# Editing an antibody Fv against endoribonuclease YbeY

The binder, an antibody Fv, covers a surface of YbeY from a Bacillota bacterium that spans helices, strands and loops and mixes hydrophobic side chains with acidic ones. All structures and binding effects here are model predictions, and experiments could show something different.

Target sequence: MQLQLFYEQEFEGAGDLAFLVNQTAQAVEEAFSTSFPKECYNVIVASEGLVRQLNRDFRHNDSVTDVLSFPLGAGDEITGEIYICWRRVESQAQEYGHSRQREFCFLLVHGILHLLGYDHGEEPNPEMRAMEEKILARLNLGRV

Starting Fv: VH: QVQLVQSGAEVKKPGSSVKVSCKASGGDIRIYLLSWVRQAPGQGLEWMGSIRALLGITNYAQKFQGRVTITADESTSTAYMELSSLRSEDTAVYYCARHPESALDHWGQGTLVTVSS VL: DIQMTQSPSSVSASVGDRVTITCRASQGVRNFFNWYQQKPGKAPKLLIYANNKLQSGVPSRFSGSGSGTDFTLTISSLQPEDFATYYCQQGYGTVTFGQGTKVEIK

Predicted structure:
């Protein structure tokens, strides 16, 4: 599994997320016991404006959201794109009492699992939740 | 509501270049994954490449690598496909089309490019 | 590159017939598999996306099925307006079309 990190703009307090993105890919591979050699995703750290525009134009929902996944992207053999709203990482981390790193990884894992086929459309999805927790545990980003 | 409107037909000489435009009316080309697809007379559909203007990233079919350049002008919501070193076998209808996912749900009307002496 | 083998190359059928078109990918493409209809002088029109999902405004006589490498478009009861060329397309990493199937009235 190969993840390529992009920033729509400069985001205060984001820092360099590249190491965390790479660790997340490894944790996913370990949790599934496979390398996912055809899964090559662009990961975009995005503004509220961008995610709202994408959600409106391609999901028919004119609202800000925390993460969006698309099963095809630009670039050589890119098989998916994941847009993560940085403002929602900040606000949700504060609201839930988690680090920004944990919240970013949660949204990234959530986006990856949707691209891997865990898209059931209804919440809660117990199988997806269990896999999310398994992957997050491997990242040593506990809730407390 | 979104429409892709392409530039008009062109007649070109071998060895020249052509630049076809595709304007997104009622939408924003910046956030599209936009493909160019051509169809020679009596032939099937052939993907040439794609662009995500937001990321400044293109992907070209290997057959066209080195001859095709896909660009976007975000201020006019217009994408461009330029094909260089034209040959008679490049005579085709050239389409732009938008991806919501892996599928092409909105297509331009097509632009006939004729390459003849 | 993922090669797409579409068959038959043409079919001659009567109004009301069931028409089946098949497409084989050289590798697994998950459900990133789509079908298009094209009439002479017109741009292609999306019929089926994500293997088996009907595009808005497309009649229910069109359906898609299959998995992995083998996919099928079915027209349950052929209508006069269904004379066209049909293309399969995969969108897993790259974009590849089948060669097309021309559907003609007998």
């Amino acid at each position: 599994m190969q993840l390529q990190l992009f920033y729509e703009q400069e985001f205060e307090g984001a820092g360099d997320l590249a190491f965390l993105v790479n660790q997340t890919a490894q944790a996913v591979e370990e949790a599934f016991s496979t390398s996912f050699p055809k899964e090559c995703y662009n990961v975009i750290v995005a503004s509220e404006g961008l995610v709202r525009q994408l959600n409106r134009d391609f999901r028919h929902n004119d609202s800000v959201t925390d993460v969006l996944s698309f099963p095809l992207g630009a670039g050589d053999e890119i098989t998916g794109e994941i847009y993560i709203c940085w403002r929602r990482v900040e606000s949700q981390a504060q609201e839930y009492g988690h680090s920004r790193q944990r919240e970013f990884c949660f949204l990234l894992v959530h986006g990856i699992l949707h691209l891997l086929g865990y898209d059931h459309g209804e919440e809660p999805n117990p199988e997806m939740r269990a896999m999310e927790e398994k992957i997050l545990a491997r990242l040593n980003l506990g809730r407390v | 509501q979104v429409q892709l409107v392409q530039s008009g037909a062109e007649v070109k000489k071998p060895g020249s270049s052509v630049k076809v435009s595709c304007k997104a009316s009622g939408g924003d080309i910046r956030i599209y994954l936009l493909s160019w697809v051509r169809q020679a007379p009596g032939q099937g559909l052939e993907w040439m490449g794609s662009i995500r203007a937001l990321l400044g990233i293109t992907n070209y079919a290997q057959k066209f690598q080195g001859r095709v350049t896909i660009t976007a002008d975000e201020s006019t919501s217009t994408a461009y496909m330029e094909l260089s070193s034209l040959r008679s076998e490049d005579t085709a209808v050239y389409y732009c089309a938008r991806h919501p996912e892996s599928a092409l749900d909105h297509w331009g009307q097509g632009t006939l490019v004729t390459v003849s002496s | 590159d993922i090669q797409m083998t579409q068959s038959p190359s043409s079919v001659s059928a009567s109004v009301g017939d069931r028409v089946t078109i098949t497409c084989r990918a050289s590798q697994g493409v998950r459900n990133f598999f789509n079908w298009y209809q094209q009439k002479p002088g017109k741009a292609p029109k999306l019929l089926i996306y994500a293997n088996n999902k009907l595009q808005s405004g497309v009649p229910s006589r069109f359906s898609g099925s299959g998995s992995g490498t083998d996919f099928t478009l079915t027209i349950s009861s052929l209508q006069p307006e269904d004379f066209a060329t049909y293309y399969c397309q995969q969108g897993y990493g790259t974009v590849t079309f089948g060669q097309g199937t021309k559907v003609e009235i007998k």

Numbering is sequential along each chain, not by an antibody scheme. Binder residues are labelled heavy-chain or light-chain. Each design is compared with the parent sequence, the best one up to that point.

## Heavy-chain N59->R and light-chain Y92->W

The first design combines heavy-chain N59->R with light-chain Y92->W, and predicted affinity is much lower. In CDR-H2, asparagine lies against target G75 and D76, whereas arginine only grazes that loop. In CDR-L3, tryptophan keeps tyrosine's packing against target K38 and T79 but loses its hydrogen bond to E39. Either edit could be responsible, and neither is kept.

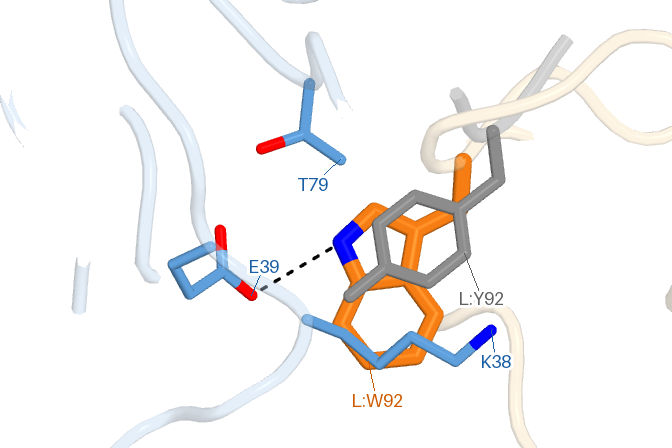
Light-chain Y92->W beside target K38, E39 and T79, with the old side chain in gray, the new one in orange and target residues in blue. The close-ups each come from a single predicted structure, whose polar contacts are dashed; a bond that most other predictions lack is treated as absent in the text.

## Light-chain Y92->L

Light-chain Y92->L is predicted to weaken binding. Leucine still meets target T79, but the K38 packing and the E39 hydrogen bond disappear. The site appears to suit a long aromatic side chain tipped with a hydroxyl, and tyrosine stays.

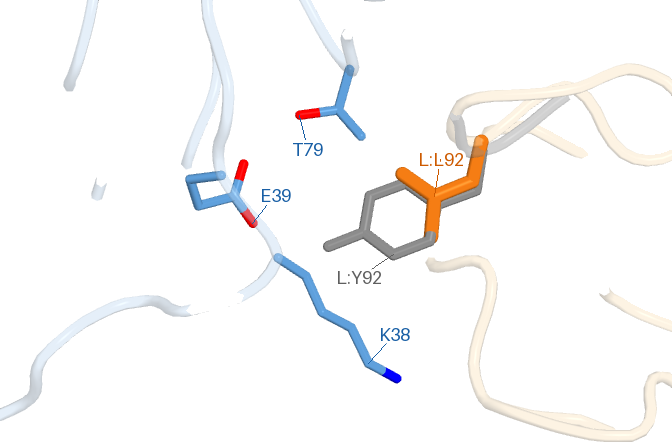
Light-chain Y92->L with target K38, E39 and T79.

## Heavy-chain L33->Y and I57->K

With heavy-chain L33->Y and I57->K, the modelled interaction gets stronger. In CDR-H1, leucine touches only target A74, while tyrosine also packs against L72 and hydrogen-bonds to N42 and D76. In CDR-H2, lysine retains isoleucine's contact with target F6 and adds a hydrogen bond to Q4. Both replacements pair a packing surface with a polar tip, which may suit this mixed patch, though their contributions cannot be separated here. Both enter the parent sequence.

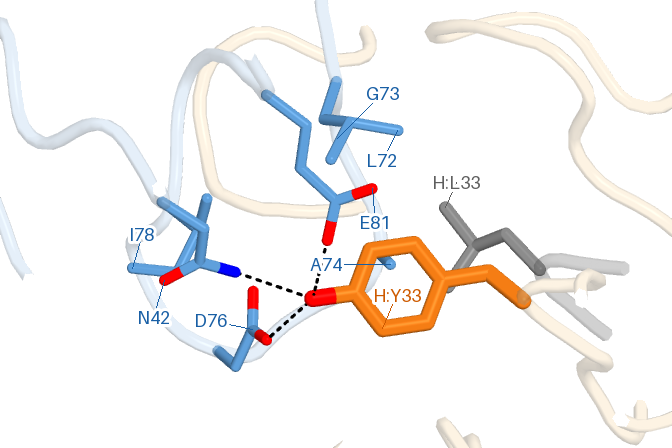
Heavy-chain L33->Y among target residues including N42, L72, A74 and D76.

## Light-chain V95->I

The predicted effect of light-chain V95->I, in CDR-L3, is negative. Isoleucine adds target G73 to valine's contact with A74, but the backbone hydrogen bond between light-chain G93 and target L72 is lost. The extra methylene may nudge the two loops out of alignment, so valine is retained.

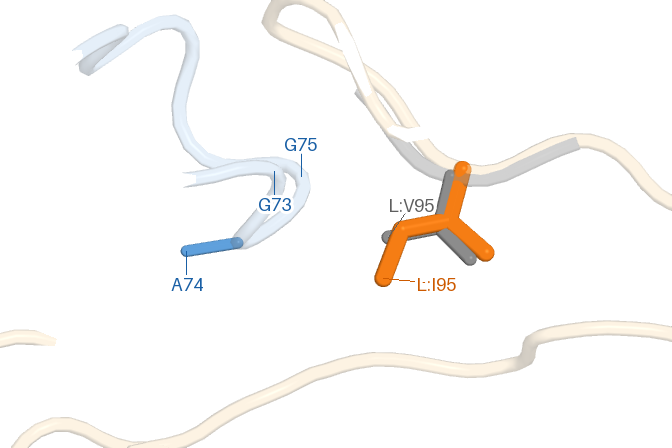
Light-chain V95->I with target G73, A74 and G75.

## Heavy-chain L54->T and light-chain R30->G

Pairing heavy-chain L54->T with light-chain R30->G makes the modelled interaction much weaker. The CDR-H2 leucine packs against target Y83. The CDR-L1 arginine forms a salt bridge with target E39, hydrogen-bonds to the L115 backbone and rests on L116. Neither smaller replacement keeps a steady contact, and the binder shifts on the target. Losing two anchors at once plausibly explains the result, and both edits are dropped.

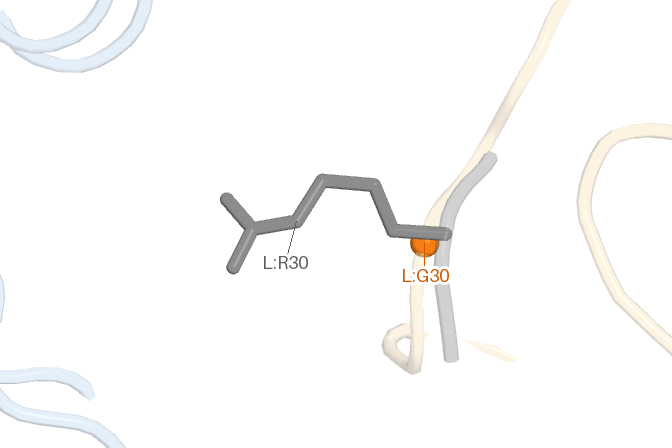
Light-chain R30->G, with the old binder laid onto the new pose and no target residue near enough to draw.

## Heavy-chain R52->K

Predicted affinity is higher with heavy-chain R52->K, in CDR-H2. Both residues form a salt bridge with target E81 and a hydrogen bond to Y83, so the direct contacts do not explain the gain. Nearby, heavy-chain K57 trades its Q4 hydrogen bond for a salt bridge with target D76, and heavy-chain N59 bonds to the target A74 backbone. The slimmer lysine may give its neighbours room to settle. It joins the parent sequence.

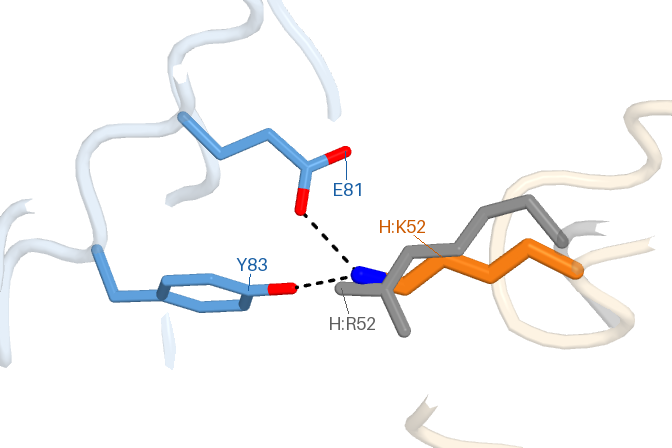
Heavy-chain R52->K with target E81 and Y83.

## Heavy-chain D28->T and light-chain G91->S

Together, heavy-chain D28->T and light-chain G91->S are predicted to weaken binding. In CDR-H1, aspartate and threonine alike only brush target Q53. In CDR-L3, glycine makes a backbone hydrogen bond with target G73 that serine lacks, and CDR-H3 also loses contacts with target F58 and P71. Close backbone pairing may need glycine, but that edit is not tested alone. The parent sequence is unchanged.

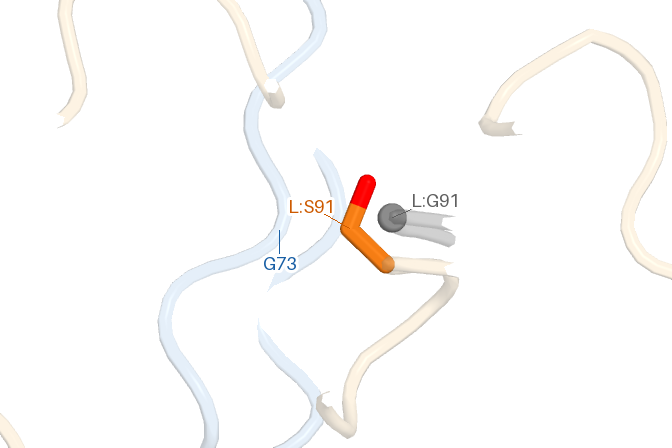
Light-chain G91->S with target G73.

## Light-chain T94->Y

Light-chain T94->Y has a strongly negative predicted effect. This CDR-L3 threonine has only marginal contact with the target, while tyrosine packs against G75 and D76. However, neighbouring light-chain G93 loses its backbone hydrogen bonds to target L72, D76 and E77. The added packing seems to come at the expense of backbone pairing, and the edit is discarded.

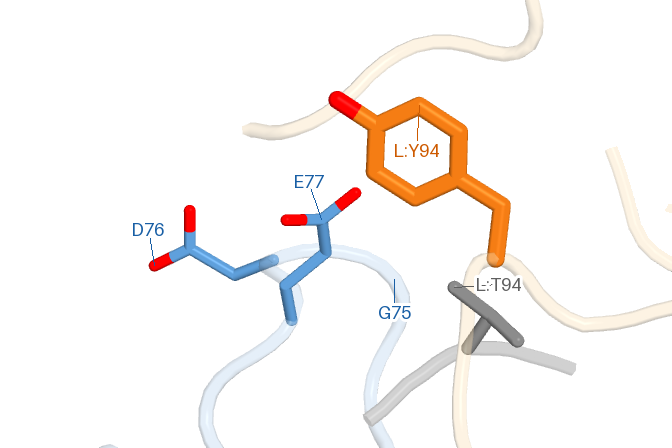
Light-chain T94->Y with target G75, D76 and E77.

## Light-chain Y92->L

When light-chain Y92->L is made in the current parent sequence, predicted affinity is far lower. Leucine gives up target K38 and E39 and scarcely reaches T79. Light-chain R30 also loses its bond to the target L115 backbone, suggesting that tyrosine supports the surrounding interface. Tyrosine again stays.

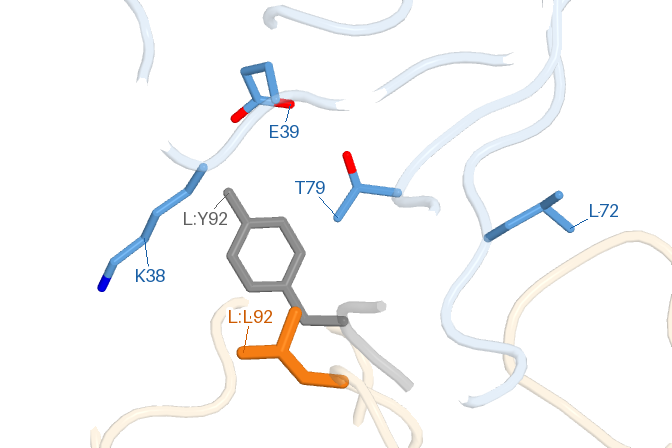
Light-chain Y92->L with target K38, E39, L72 and T79.

## Light-chain T94->G

The modelled interaction gets weaker with light-chain T94->G. Like threonine, glycine hardly meets the target, yet hydrogen bonds vanish elsewhere: light-chain Y92 to target E39, light-chain R30 to target L115, and heavy-chain S102 to target P71. A more flexible CDR-L3 is one possible cause. The edit is not kept.

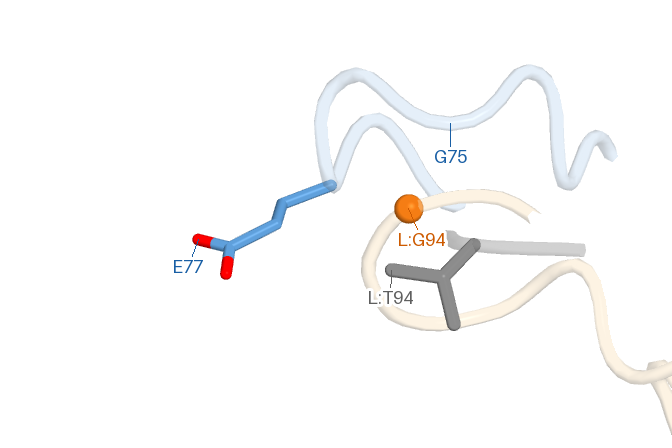
Light-chain T94->G with target G75 and E77.

## Light-chain T94->I

Light-chain T94->I is predicted to weaken binding substantially. Isoleucine is branched like threonine and also just skims the target, but light-chain G93 loses its backbone bonds to target L72 and E77. Since tyrosine, glycine and isoleucine all fare worse, threonine's modest size and hydroxyl may help shape CDR-L3. It remains in place.

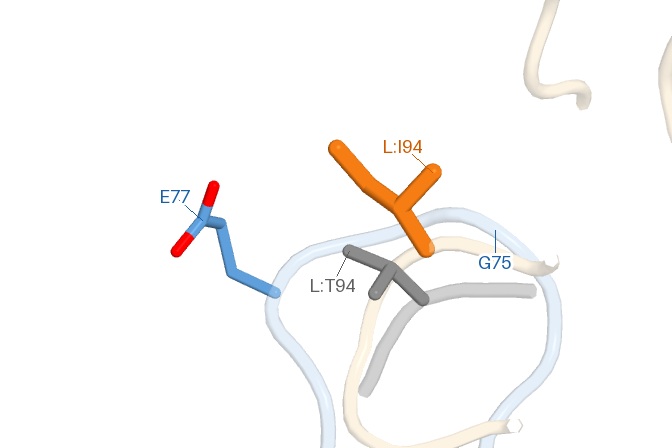
Light-chain T94->I with target G75 and E77.

## Heavy-chain Y33->F

For heavy-chain Y33->F, predicted affinity is much lower. In the parent sequence, tyrosine hydrogen-bonds to target E81 and packs against L72 and A74, of which phenylalanine keeps only L72. Heavy-chain W47, S50 and K57 also lose contacts with target residues 74 to 76. The edit removes only the hydroxyl, which therefore appears to position the ring and its neighbours. Tyrosine is retained.

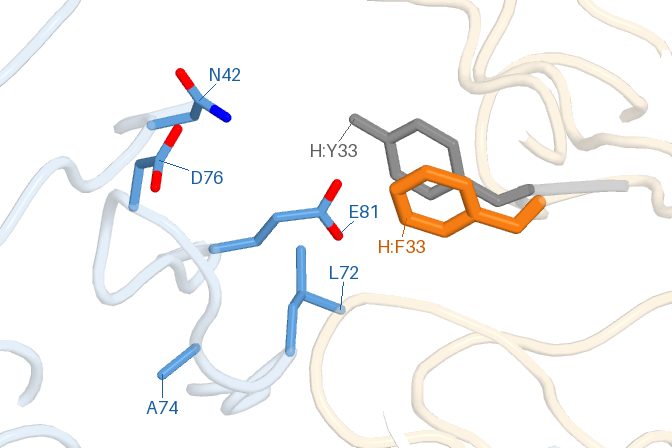
Heavy-chain Y33->F among target residues including L72, A74 and E81.

## Heavy-chain K52->R and light-chain T94->G

The predicted effect of heavy-chain K52->R with light-chain T94->G is strongly negative. Arginine preserves the bonds to target E81 and Y83, and glycine, like threonine, makes little contact. The bonds from heavy-chain K57 to target D76 and from heavy-chain N59 to target A74, both gained with lysine, disappear. The loss exceeds that of the glycine edit alone, consistent with a preference for lysine. Neither edit is carried forward.

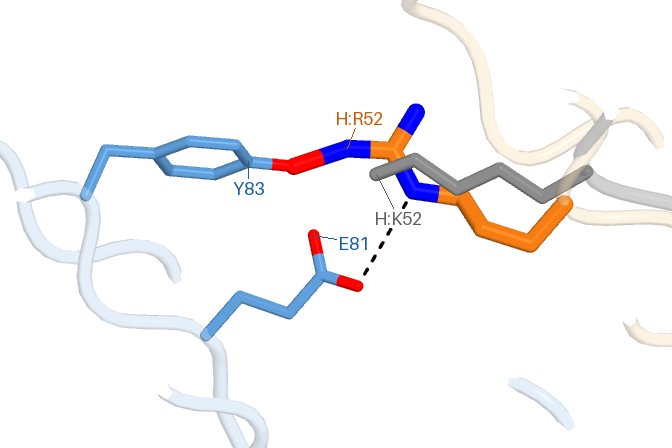
Heavy-chain K52->R with target E81 and Y83.

## Heavy-chain P100->D

Heavy-chain P100->D, in CDR-H3, is predicted to strengthen binding. Proline and aspartate both lie against target F58, and no new salt bridge appears, so the direct contacts leave the gain unexplained. Heavy-chain Y33 gains a hydrogen bond to target N42 and packing against E81, while heavy-chain S102 loses its backbone bond to target P71. Removing proline's constraint may let the loops reseat. The edit enters the parent sequence.

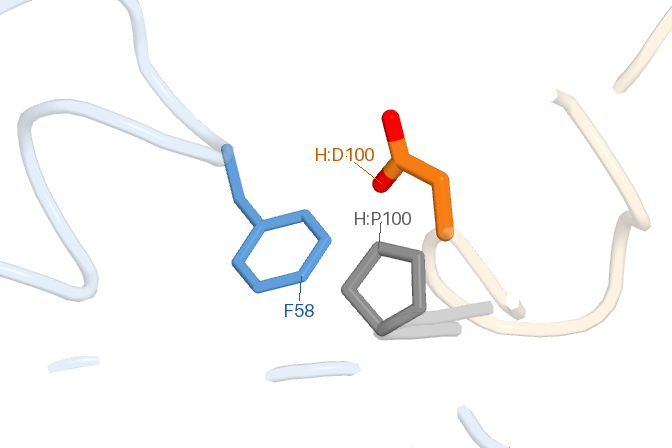
Heavy-chain P100->D with target F58.

## Heavy-chain S50->Y

With heavy-chain S50->Y, in CDR-H2, the modelled interaction gets weaker. Both residues pack against target A74, but tyrosine hydrogen-bonds to the G75 backbone instead of that of A74. Heavy-chain W47 loses target G75, and heavy-chain Y33 loses its bond to target N42. Despite new contacts elsewhere, the ring probably crowds this loop, and serine stays.

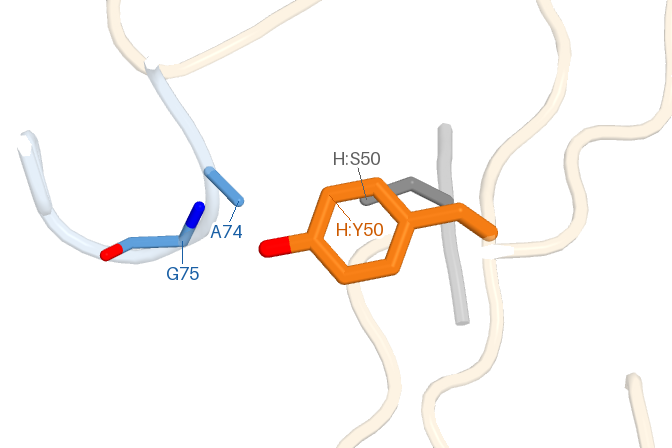
Heavy-chain S50->Y with target A74 and G75.

## What the predictions favor for this target

The best design carries heavy-chain L33->Y, R52->K, I57->K and P100->D. Its predicted affinity is far higher than that of the starting Fv, and its interface is modelled with confidence.

Final Fv: VH: QVQLVQSGAEVKKPGSSVKVSCKASGGDIRIYYLSWVRQAPGQGLEWMGSIKALLGKTNYAQKFQGRVTITADESTSTAYMELSSLRSEDTAVYYCARHDESALDHWGQGTLVTVSS VL: DIQMTQSPSSVSASVGDRVTITCRASQGVRNFFNWYQQKPGKAPKLLIYANNKLQSGVPSRFSGSGSGTDFTLTISSLQPEDFATYYCQQGYGTVTFGQGTKVEIK

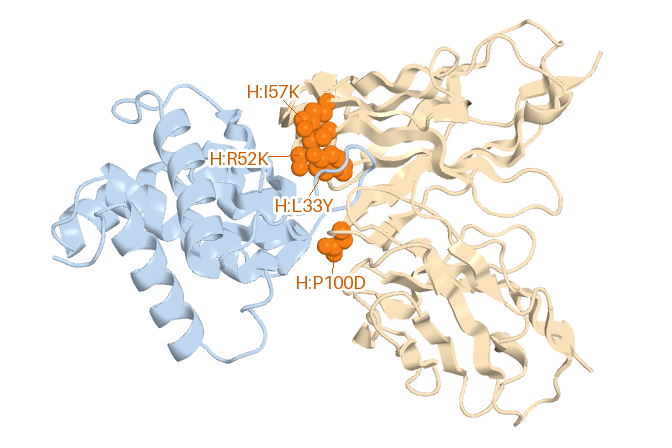
The final complex, with the target in pale blue, the binder in pale orange and side chains that differ from the start as orange spheres.

The predictions favor a close fit around the target loop from P71 to E77. Light-chain G91 and G93 pair with its backbone, while heavy-chain S50 and N59 hydrogen-bond to target A74. Light-chain T94 and V95 are preferred to the alternatives tried, apparently because they preserve this fit.

The acidic residues nearby are best met by hydroxyls and positive charges. Heavy-chain Y33 and K52 engage target E81, heavy-chain K57 meets target D76, and light-chain Y92 and R30 engage target E39. On the helical side, heavy-chain I31 and L54 supply hydrophobic packing against target L50. Aspartate is favored over proline at heavy-chain position 100, beside target F58.

The predictions argue against removing either tyrosine hydroxyl, adding bulk beside the target loop, or stripping long anchoring side chains. An extra contact seems a poor trade when it disturbs the hydrogen bonds around it.